The site on this target, a winged helix-turn-helix transcriptional regulator from a Candidatus Saccharibacteria bacterium, posed a problem of mixed chemistry. Greasy side chains lay among charged and polar ones, spread over helices, strands and loops. An antibody Fv had to cover the former without stranding the latter away from water or a hydrogen-bonding partner.

Target sequence: MIKTNNVEILKALADETRLRLLSKIVDSKRPTLTCEIIDSCASFLELSQPTISHHINKLVLAGILNEHKQSKQKAYTLNFMLLESIGIDIAKLSNQ

Starting Fv: VH: EVQLVESGGGLVQPGGSLRLSCAASGFILRDYYTHWVRQAPGKGLEWVGLIKPKLGVIIYDPKFQDRATISADNSKNTAYLQMNSLRAEDTAVYYCARQDQIGIDYWGQGTLVTVSS VL: DIQMTQSPSSLSASVGDRVTITCRASRDIRLNVNWYQQKPGKAPKVLIYYADILEEGVPSRFSGSGSGTDYTLTISSLQPEDFATYYCLQLYRAPLTFGQGTKVEIK

Predicted starting complex, target first:
């Protein structure tokens, strides 16, 4: 049996800004460099860093991104295990 | 200091049941994936399942899903594996292990379960 | 399920040798592979995350590489403490699966 929070995952994915953020994270050669992705996403989407951080936090709370402290910065990795295990191909979904 | 301690192993008859505990210290178990992994004597590692209490996520290897139950008690900072209908093939060292965002980084020392007729 | 085919199953090597262990996944796992070292009677110890990220405190003689379905653990100059069994693990999709292991023995 797989017990997951599918509704909360789908709610977190149902946002154009968050899908564009995920597209950048999926396209990154190394998802563990998410602090660079946040800076890039803020510039690319023409949004403030606090706004990007808000969207990132929504993805973390739903389990779509894993959060890791690295020195005084936070790093994020895409949670393929959860998404792939429930049948979500995040690379295809985030490629609008 | 991150630590995981398994307990509850021992000798069990075939058809019996066992409840293993995984006590965590140095971190809040609710916030992490906790995995159960076993290793039969002289054999390789075999994944049983996982739980992340904060997300309400529990996933089993299909081989175990009819007779295994993974749970957690956040007030005790402890995860559990209940195994029923035990067979000789279930004889193994059972580990619990924490997953951070990249992978499984900390393992307990393991607890031995012996299923003998 | 994703199969992890690890090779070789065992090898003999001398101190100072370069050792290479491979894992092939039955499908693209997008770098979601860890490498573990296990000594007899002990729990596994993580060496490498995400194909090539070295765990803190692991000697630099250990390295990982690969992409897609093919991944490699390399020990550049084998030391006496490196004689152990090594496992790859895919974390891309449940059920999580280990390779069958590679036992590295003294020649």
């Amino acid at each position: 049996m797989i017990k997951t929070n599918n509704v909360e995952i789908l709610k977190a994915l149902a946002d154009e800004t968050r899908l564009r953020l995920l597209s950048k994270i999926v396209d990154s050669k190394r998802p563990t460099l998410t602090c660079e992705i946040i800076d890039s996403c803020a510039s690319f989407l023409e949004l403030s860093q606090p706004t990007i951080s808000h969207h990132i936090n929504k993805l973390v709370l739903a389990g779509i991104l894993n959060e890791h402290k690295q020195s005084k910065q936070k790093a994020y990795t895409l949670n393929f295990m959860l998404l792939e295990s429930i049948g979500i191909d995040i690379a295809k979904l985030s490629n609008q | 200091e991150v630590q995981l301690v398994e307990s509850g192993g021992g000798l069990v008859q075939p058809g019996g049941s066992l409840r293993l505990s995984c006590a965590a210290s140095g971190f809040i178990l609710r916030d992490y994936y906790t995995h159960w992994v076993r290793q039969a004597p002289g054999k390789g590692l075999e994944w049983v399942g996982l739980i992340k209490p904060k997300l309400g996520v529990i996933i089993y290897d299909p081989k175990f899903q009819d007779r295994a139950t993974i749970s957690a008690d956040n007030s005790k900072n402890t995860a559990y594996l209940q195994m029923n209908s035990l067979r000789a093939e279930d004889t193994a060292v059972y580990y619990c292990a924490r997953q951070d965002q990249i992978g499984i980084d900390y393992w307990g020392q393991g607890t031995l379960v012996t299923v003998s007729s | 399920d994703i199969q992890m085919t690890q090779s070789p199953s065992s090898l003999s090597a001398s101190v100072g040798d370069r050792v290479t262990i491979t894992c092939r996944a039955s499908r693209d796992i997008r770098l979601n592979v860890n490498w573990y070292q296990q000594k007899p009677g002990k729990a596994p110890k993580v060496l490498i995350y995400y194909a090539d990220i070295l765990e803190e405190g692991v000697p630099s003689r250990f390295s990982g590489s690969g992409s897609g379905t093919d991944y490699t653990l390399t020990i550049s100059s084998l030391q006496p403490e490196d004689f152990a069994t090594y496992y790859c693990l895919q974390l891309y999709r449940a059920p999580l699966t280990f390779g069958q292991g590679t036992k590295v023995e003294i020649k």

All structures and outcomes here were computed, and none was measured in an assay. Antibody residues are marked HC (heavy chain) or LC (light chain) and numbered sequentially along each chain; unmarked residues belong to the target. Each variant was built on, and compared with, the best design up to that point, called the working design.

## Variant 1: HC 32, HC 52 and LC 91

The first mutations were HC Y32→S + HC K52→H + LC L91→S. Neither heavy-chain residue had steady target contact, and the leucine only grazed M81. The variant scored above the starting Fv and became the working design.

The replacements were just as detached. Elsewhere, HC I102 took over packing against N66 from HC Q101, and backbone hydrogen bonds from HC Q101 to N66 and LC A94 to S85 disappeared. These contacts did not explain the gain.

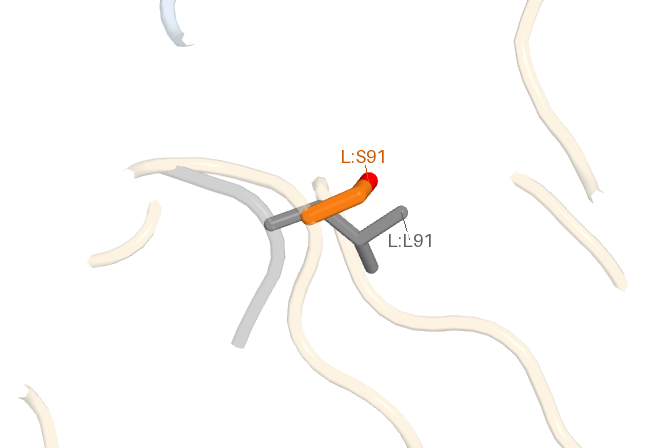
LC L91→S, with no target residue near enough to draw; close-ups show old side chains in gray, new ones in orange and target residues in blue. Dashes in these pictures mark polar contacts in a single prediction; the description keeps to bonds found in a majority of the models.

## Variant 2: HC 57, HC 58 and LC 31

Next came HC V57→I + HC I58→R + LC L31→N. In CDR-H2, the valine lay against T4 and L82, while the isoleucine packed on K3 and shared a backbone hydrogen bond with it. The leucine, in CDR-L1, rested on K29. By the model, this variant was far less likely to bind, and it was dropped.

HC I57 kept only L82, and HC R58 and LC N31 hardly reached their lysines. Placing arginine beside the positive K3 may have hurt, though several contacts weakened together.

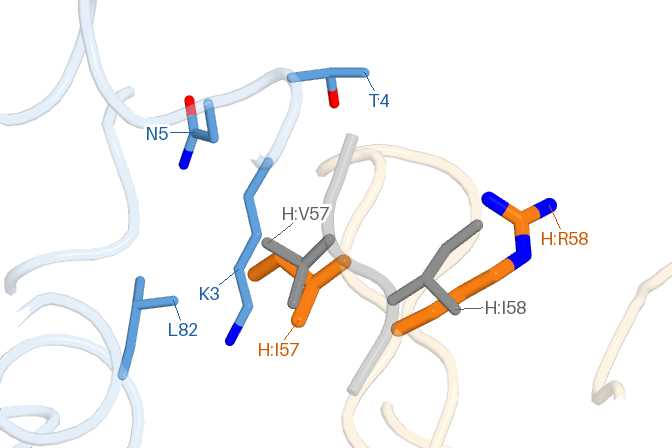
HC I58→R and HC V57→I beside target K3, T4, N5 and L82.

## Variant 3: HC 33, HC 50 and LC 96

HC Y33→R + HC L50→I + LC L96→F altered three residues that packed around the target's helical M81; the tyrosine also hydrogen-bonded to N79. The result scored far below the working design and was discarded.

HC I50 and LC F96 still touched M81, joined by HC I59 and LC A94, but HC R33 bonded to N66 instead of N79. A charge beside the greasy methionine, or a poorer fit around it, could have outweighed the added packing.

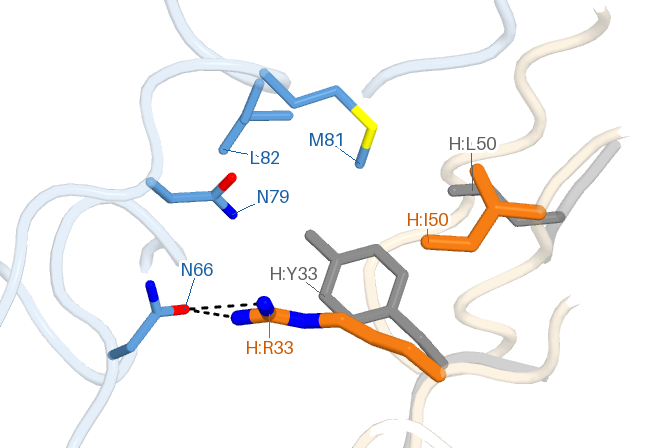
HC Y33→R and HC L50→I with target N66, N79, M81 and L82.

## Variant 4: LC 92

LC Y92→W changed a CDR-L3 residue that packed against F80 and E84, hydrogen-bonded to E84 and paired its backbone with that of M81. This single mutation left the Fv far less likely to bind, by the model, and was not kept.

No reliable binding pose emerged. Tryptophan's larger double ring probably could not fit where tyrosine had, and may have pushed the neighboring backbones apart.

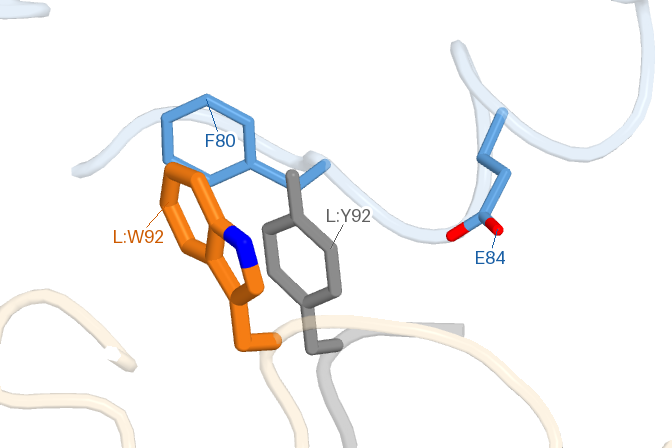
LC Y92→W next to target F80 and E84.

## Variant 5: HC 54

HC K54→R replaced a CDR-H2 lysine that had no lasting contact with the target. The variant scored about level with the working design, which stayed in place.

Arginine reached the backbone of L61 and formed a hydrogen bond. An exposed bond of this kind largely replaces one to water, which may explain why it earned so little.

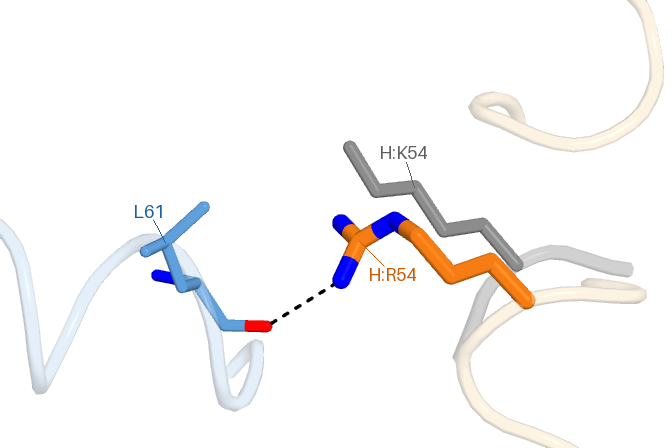
HC K54→R near target L61.

## Variant 6: LC 32

In LC N32→F, the outgoing CDR-L1 asparagine had only brushed F80. The model judged the variant more likely to bind, making it the new working design.

Phenylalanine packed against P31, T77 and F80, where a loop, a strand and a helix of the target met. Its ring probably covered nonpolar surface that the small, polar asparagine had left open. Neighbors adjusted too: LC R30 left F80 and bonded to the S28 backbone, while LC Y50 left P31 and bonded to T32.

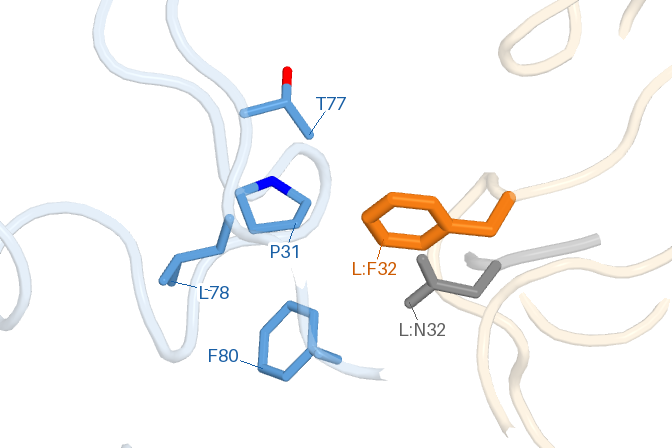
LC N32→F among target P31, T77, L78 and F80.

## Variant 7: HC 32

HC S32→Y restored the original CDR-H1 residue in place of a serine with no steady target contact. It scored below the working design, so serine stayed.

Tyrosine made no steady contact either. The reversal suggested that serine had contributed to the gain in variant 1, perhaps by influencing loop shape, although the contacts offered no explanation.

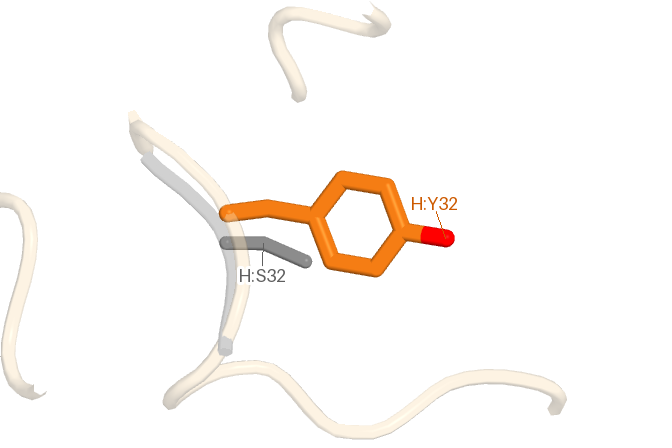
HC S32→Y, with no target residue close enough to appear.

## Variant 8: HC 56, HC 57 and HC 58

HC G56→K + HC V57→K + HC I58→P rewrote a stretch of CDR-H2. The glycine skimmed K3, T4 and N5, the valine packed on T4 and L82, and the isoleucine lay against K3, bonded backbone to backbone. Scoring far below the working design, the variant was set aside.

The model could not place it with confidence. Proline lacks a backbone NH and restricts the chain's shape, while the lysines brought positive charge near K3 and the greasy L82. Any of these could have been responsible.

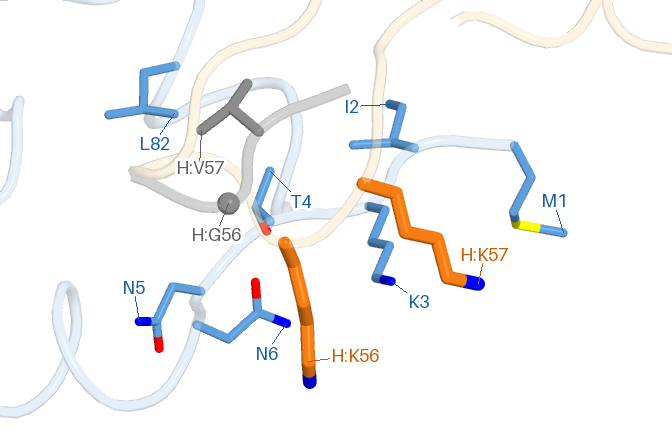
HC G56→K and HC V57→K, laid onto the earlier design's pose, near target M1 to N6 and L82.

## Variant 9: HC 54 and LC 31

HC K54→R + LC L31→G paired a mutation at the uninvolved lysine with removal of a leucine that by then packed on the target's R30. Together they made the Fv more likely to bind, by the model, and both entered the working design.

HC R54 again bonded to the L61 backbone, LC G31 barely reached K29, and LC A94 gained packing on M81. Since the arginine alone had been neutral earlier, glycine may have helped by letting CDR-L1 settle, but it was never tested separately.

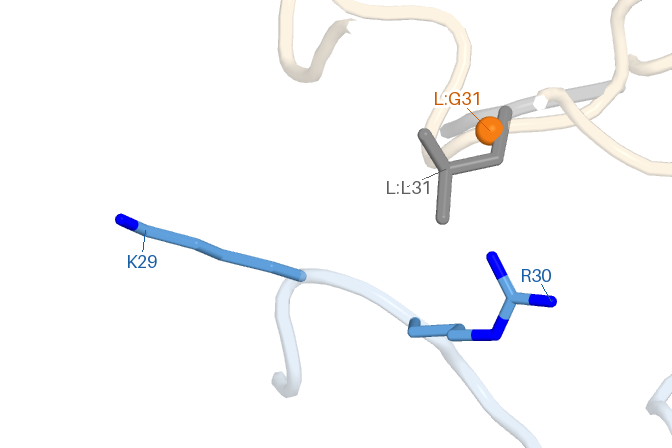
LC L31→G beside target K29 and R30.

## Variant 10: LC 32, LC 93 and LC 94

The mutations here were LC F32→W + LC R93→N + LC A94→R. The phenylalanine covered P31, T77 and F80, the arginine packed and formed a salt bridge with E84, and the alanine touched M81. The combination fell far below the working design and went no further.

It had no dependable pose. Plausible causes included crowding by tryptophan, loss of the charge pair, and a long, charged side chain forced against M81.

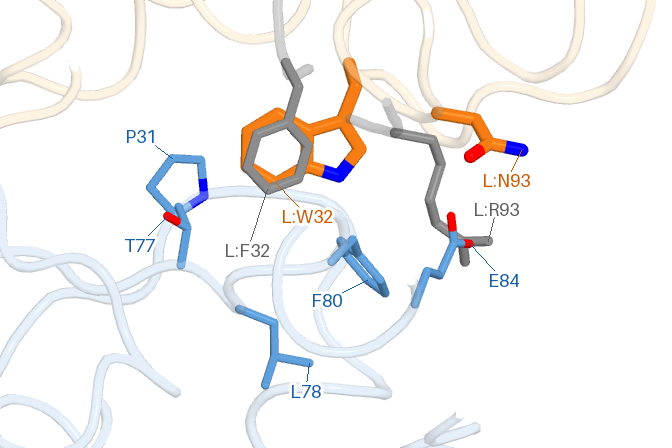
LC F32→W and LC R93→N with target P31, T77, L78, F80 and E84.

## Variant 11: HC 101

HC Q101→Y exchanged a CDR-H3 glutamine that rested on H68, in one of the target's strands. The model rated this variant far less likely to bind, and glutamine was retained.

Tyrosine actually touched more, spanning N66, E67 and H68, and CDR-H2 gained contacts with I2, K3 and T4. However, HC I59 lost S85, and LC R30 lost S28 and P31. The rigid ring may have tilted the Fv, trading useful contacts for poorer ones.

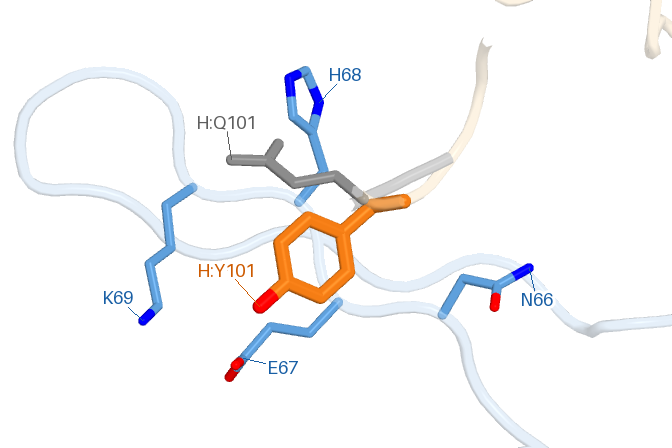
HC Q101→Y along target N66, E67, H68 and K69.

## Variant 12: LC 50 and LC 93

LC Y50→I + LC R93→P involved two separate loops. The CDR-L2 tyrosine packed on the target's R30, H68 and T77 and hydrogen-bonded to R30 and T32; the arginine paired with E84. This variant scored far lower than the working design and was rejected.

No convincing pose was found. Isoleucine lacked tyrosine's reach and hydroxyl, while proline removed the salt bridge and may have distorted CDR-L3.

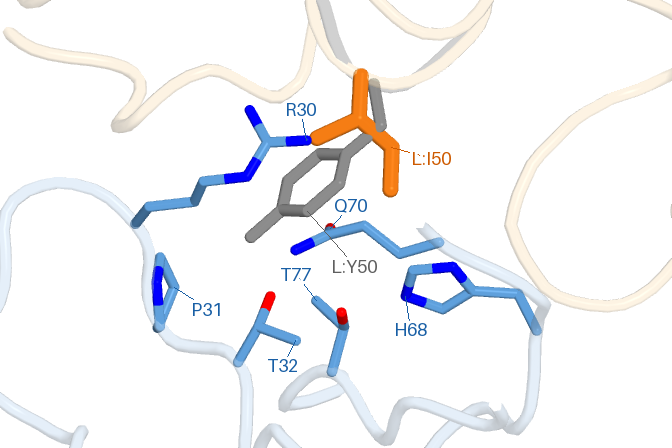
LC Y50→I, laid onto the earlier design's pose, among target R30, P31, T32, H68, Q70 and T77.

## Variant 13: LC 92, LC 94 and LC 96

LC Y92→W + LC A94→L + LC L96→I all fell in CDR-L3. The tyrosine packed on F80 and bonded to the M81 backbone, and the other two residues packed on M81. Binding was far less likely by the model, so the working design stood.

The pose was again uncertain. Tryptophan alone had produced this outcome in variant 4, so little could be learned about the accompanying mutations.

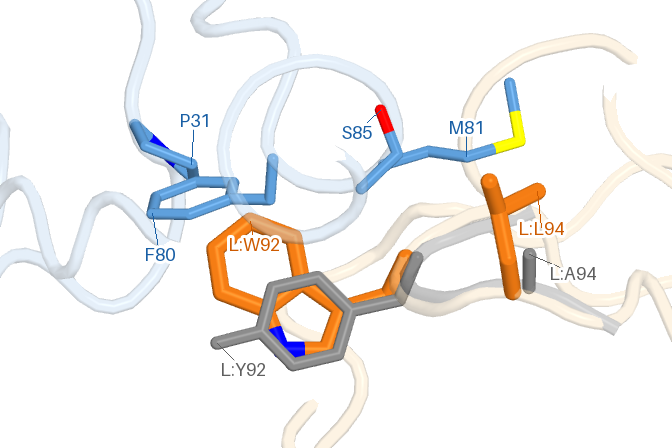
LC Y92→W and LC A94→L, laid onto the earlier design's pose, near target P31, F80, M81 and S85.

## Variant 14: HC 56

HC G56→L added a side chain where glycine had only glanced off K3 and N5. The variant scored much the same as the working design and was not adopted.

Leucine packed against T4 and N5. There was evidently room for it, but covering these polar residues probably offered little hydrophobic reward.

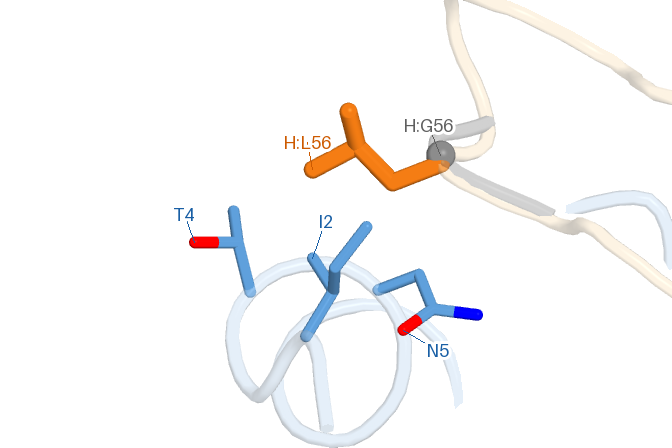
HC G56→L beside target I2, T4 and N5.

## Variant 15: HC 33, LC 50 and LC 92

HC Y33→S + LC Y50→P + LC Y92→W replaced three tyrosines. The first bonded to N79, the second engaged the target's R30, T32, H68 and T77, and the third held F80 and M81. By the model, the resulting Fv was far less likely to bind, and it was abandoned.

It could not be positioned reliably. Serine and proline were probably too short to preserve the old contacts, but the tryptophan could have accounted for the outcome by itself.

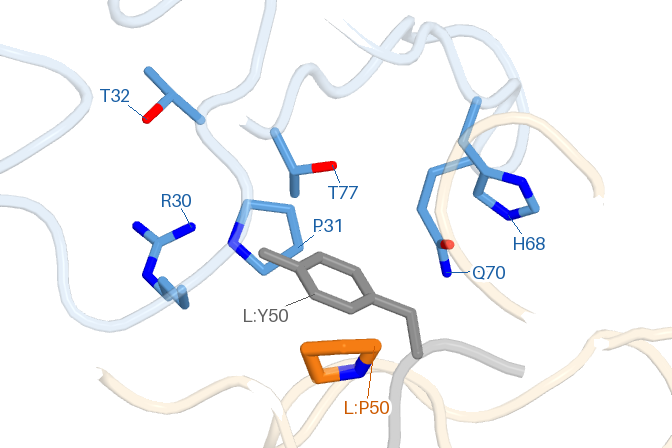
LC Y50→P with target R30, P31, T32, H68, Q70 and T77.

## Variant 16: LC 50, LC 52 and LC 92

LC Y50→F + LC D52→L + LC Y92→F removed two hydroxyls and a charge. LC Y50 hydrogen-bonded to the target's R30 and T32 while packing on R30, H68 and T77; LC D52 formed a salt bridge with that same arginine; LC Y92 engaged F80 and M81. The variant scored far below the working design, which remained unchanged.

LC F50 packed on R30, P31 and T77 and LC F92 on F80, but their hydrogen bonds were gone, and LC L52 made no steady contact. Packing apparently could not replace the polar interactions, though no single loss was isolated.

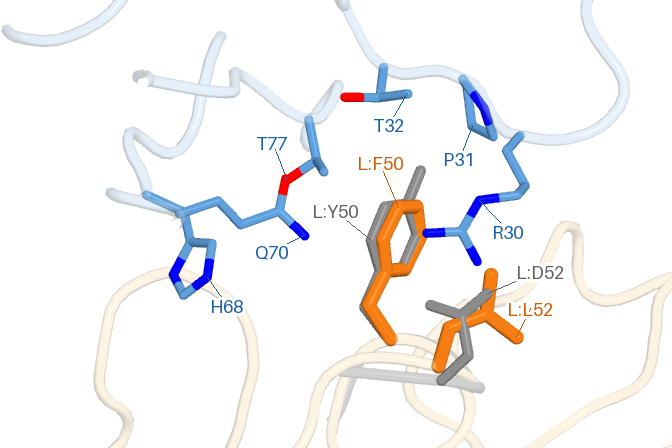
LC Y50→F and LC D52→L near target R30, P31, T32, H68, Q70 and T77.

## What the target asked of a binder

The best design overall was variant 9, carrying HC Y32→S + HC K52→H + HC K54→R + LC L31→G + LC N32→F + LC L91→S. It scored far above the starting Fv, and its interface was predicted with confidence.

Final Fv: VH: EVQLVESGGGLVQPGGSLRLSCAASGFILRDSYTHWVRQAPGKGLEWVGLIHPRLGVIIYDPKFQDRATISADNSKNTAYLQMNSLRAEDTAVYYCARQDQIGIDYWGQGTLVTVSS VL: DIQMTQSPSSLSASVGDRVTITCRASRDIRGFVNWYQQKPGKAPKVLIYYADILEEGVPSRFSGSGSGTDYTLTISSLQPEDFATYYCLQSYRAPLTFGQGTKVEIK

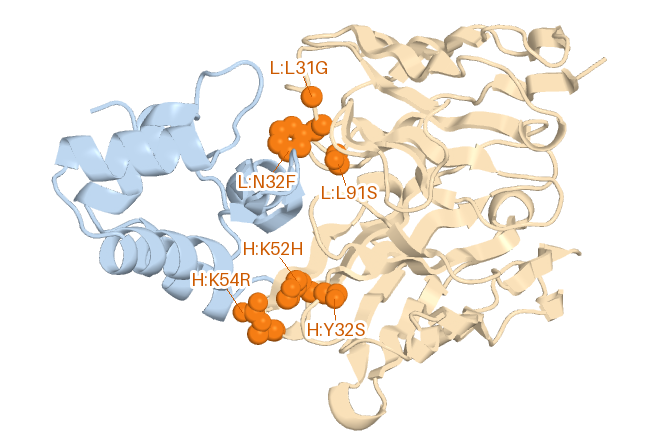
The final complex, with the target pale blue, the Fv pale orange and side chains that differ from the start as orange spheres.

The predictions favored well-fitted rings around the target's F80: phenylalanine at LC 32, also covering P31 and T77, and tyrosine rather than tryptophan at LC 92. Nonpolar side chains at HC 50, LC 94 and LC 96 surrounded M81, with HC V57 on neighboring L82.

The favored designs also kept polar partners: LC D52 for the target's R30, LC Y50 for T32, LC R93 for E84 and HC Y33 for N79. These were changed only in groups, so their individual worth remained uncertain. Single mutations supported glutamine over tyrosine at HC 101, facing H68, and serine over tyrosine at HC 32, outside the contact surface.

The predictions counseled against oversized rings at LC 92 and HC 101 and, more tentatively, against prolines in contacting loops, charges beside M81 or L82, and nonpolar replacements for polar partners. Extra contacts at the rim, as at HC 54 and HC 56, did little on their own for predicted binding.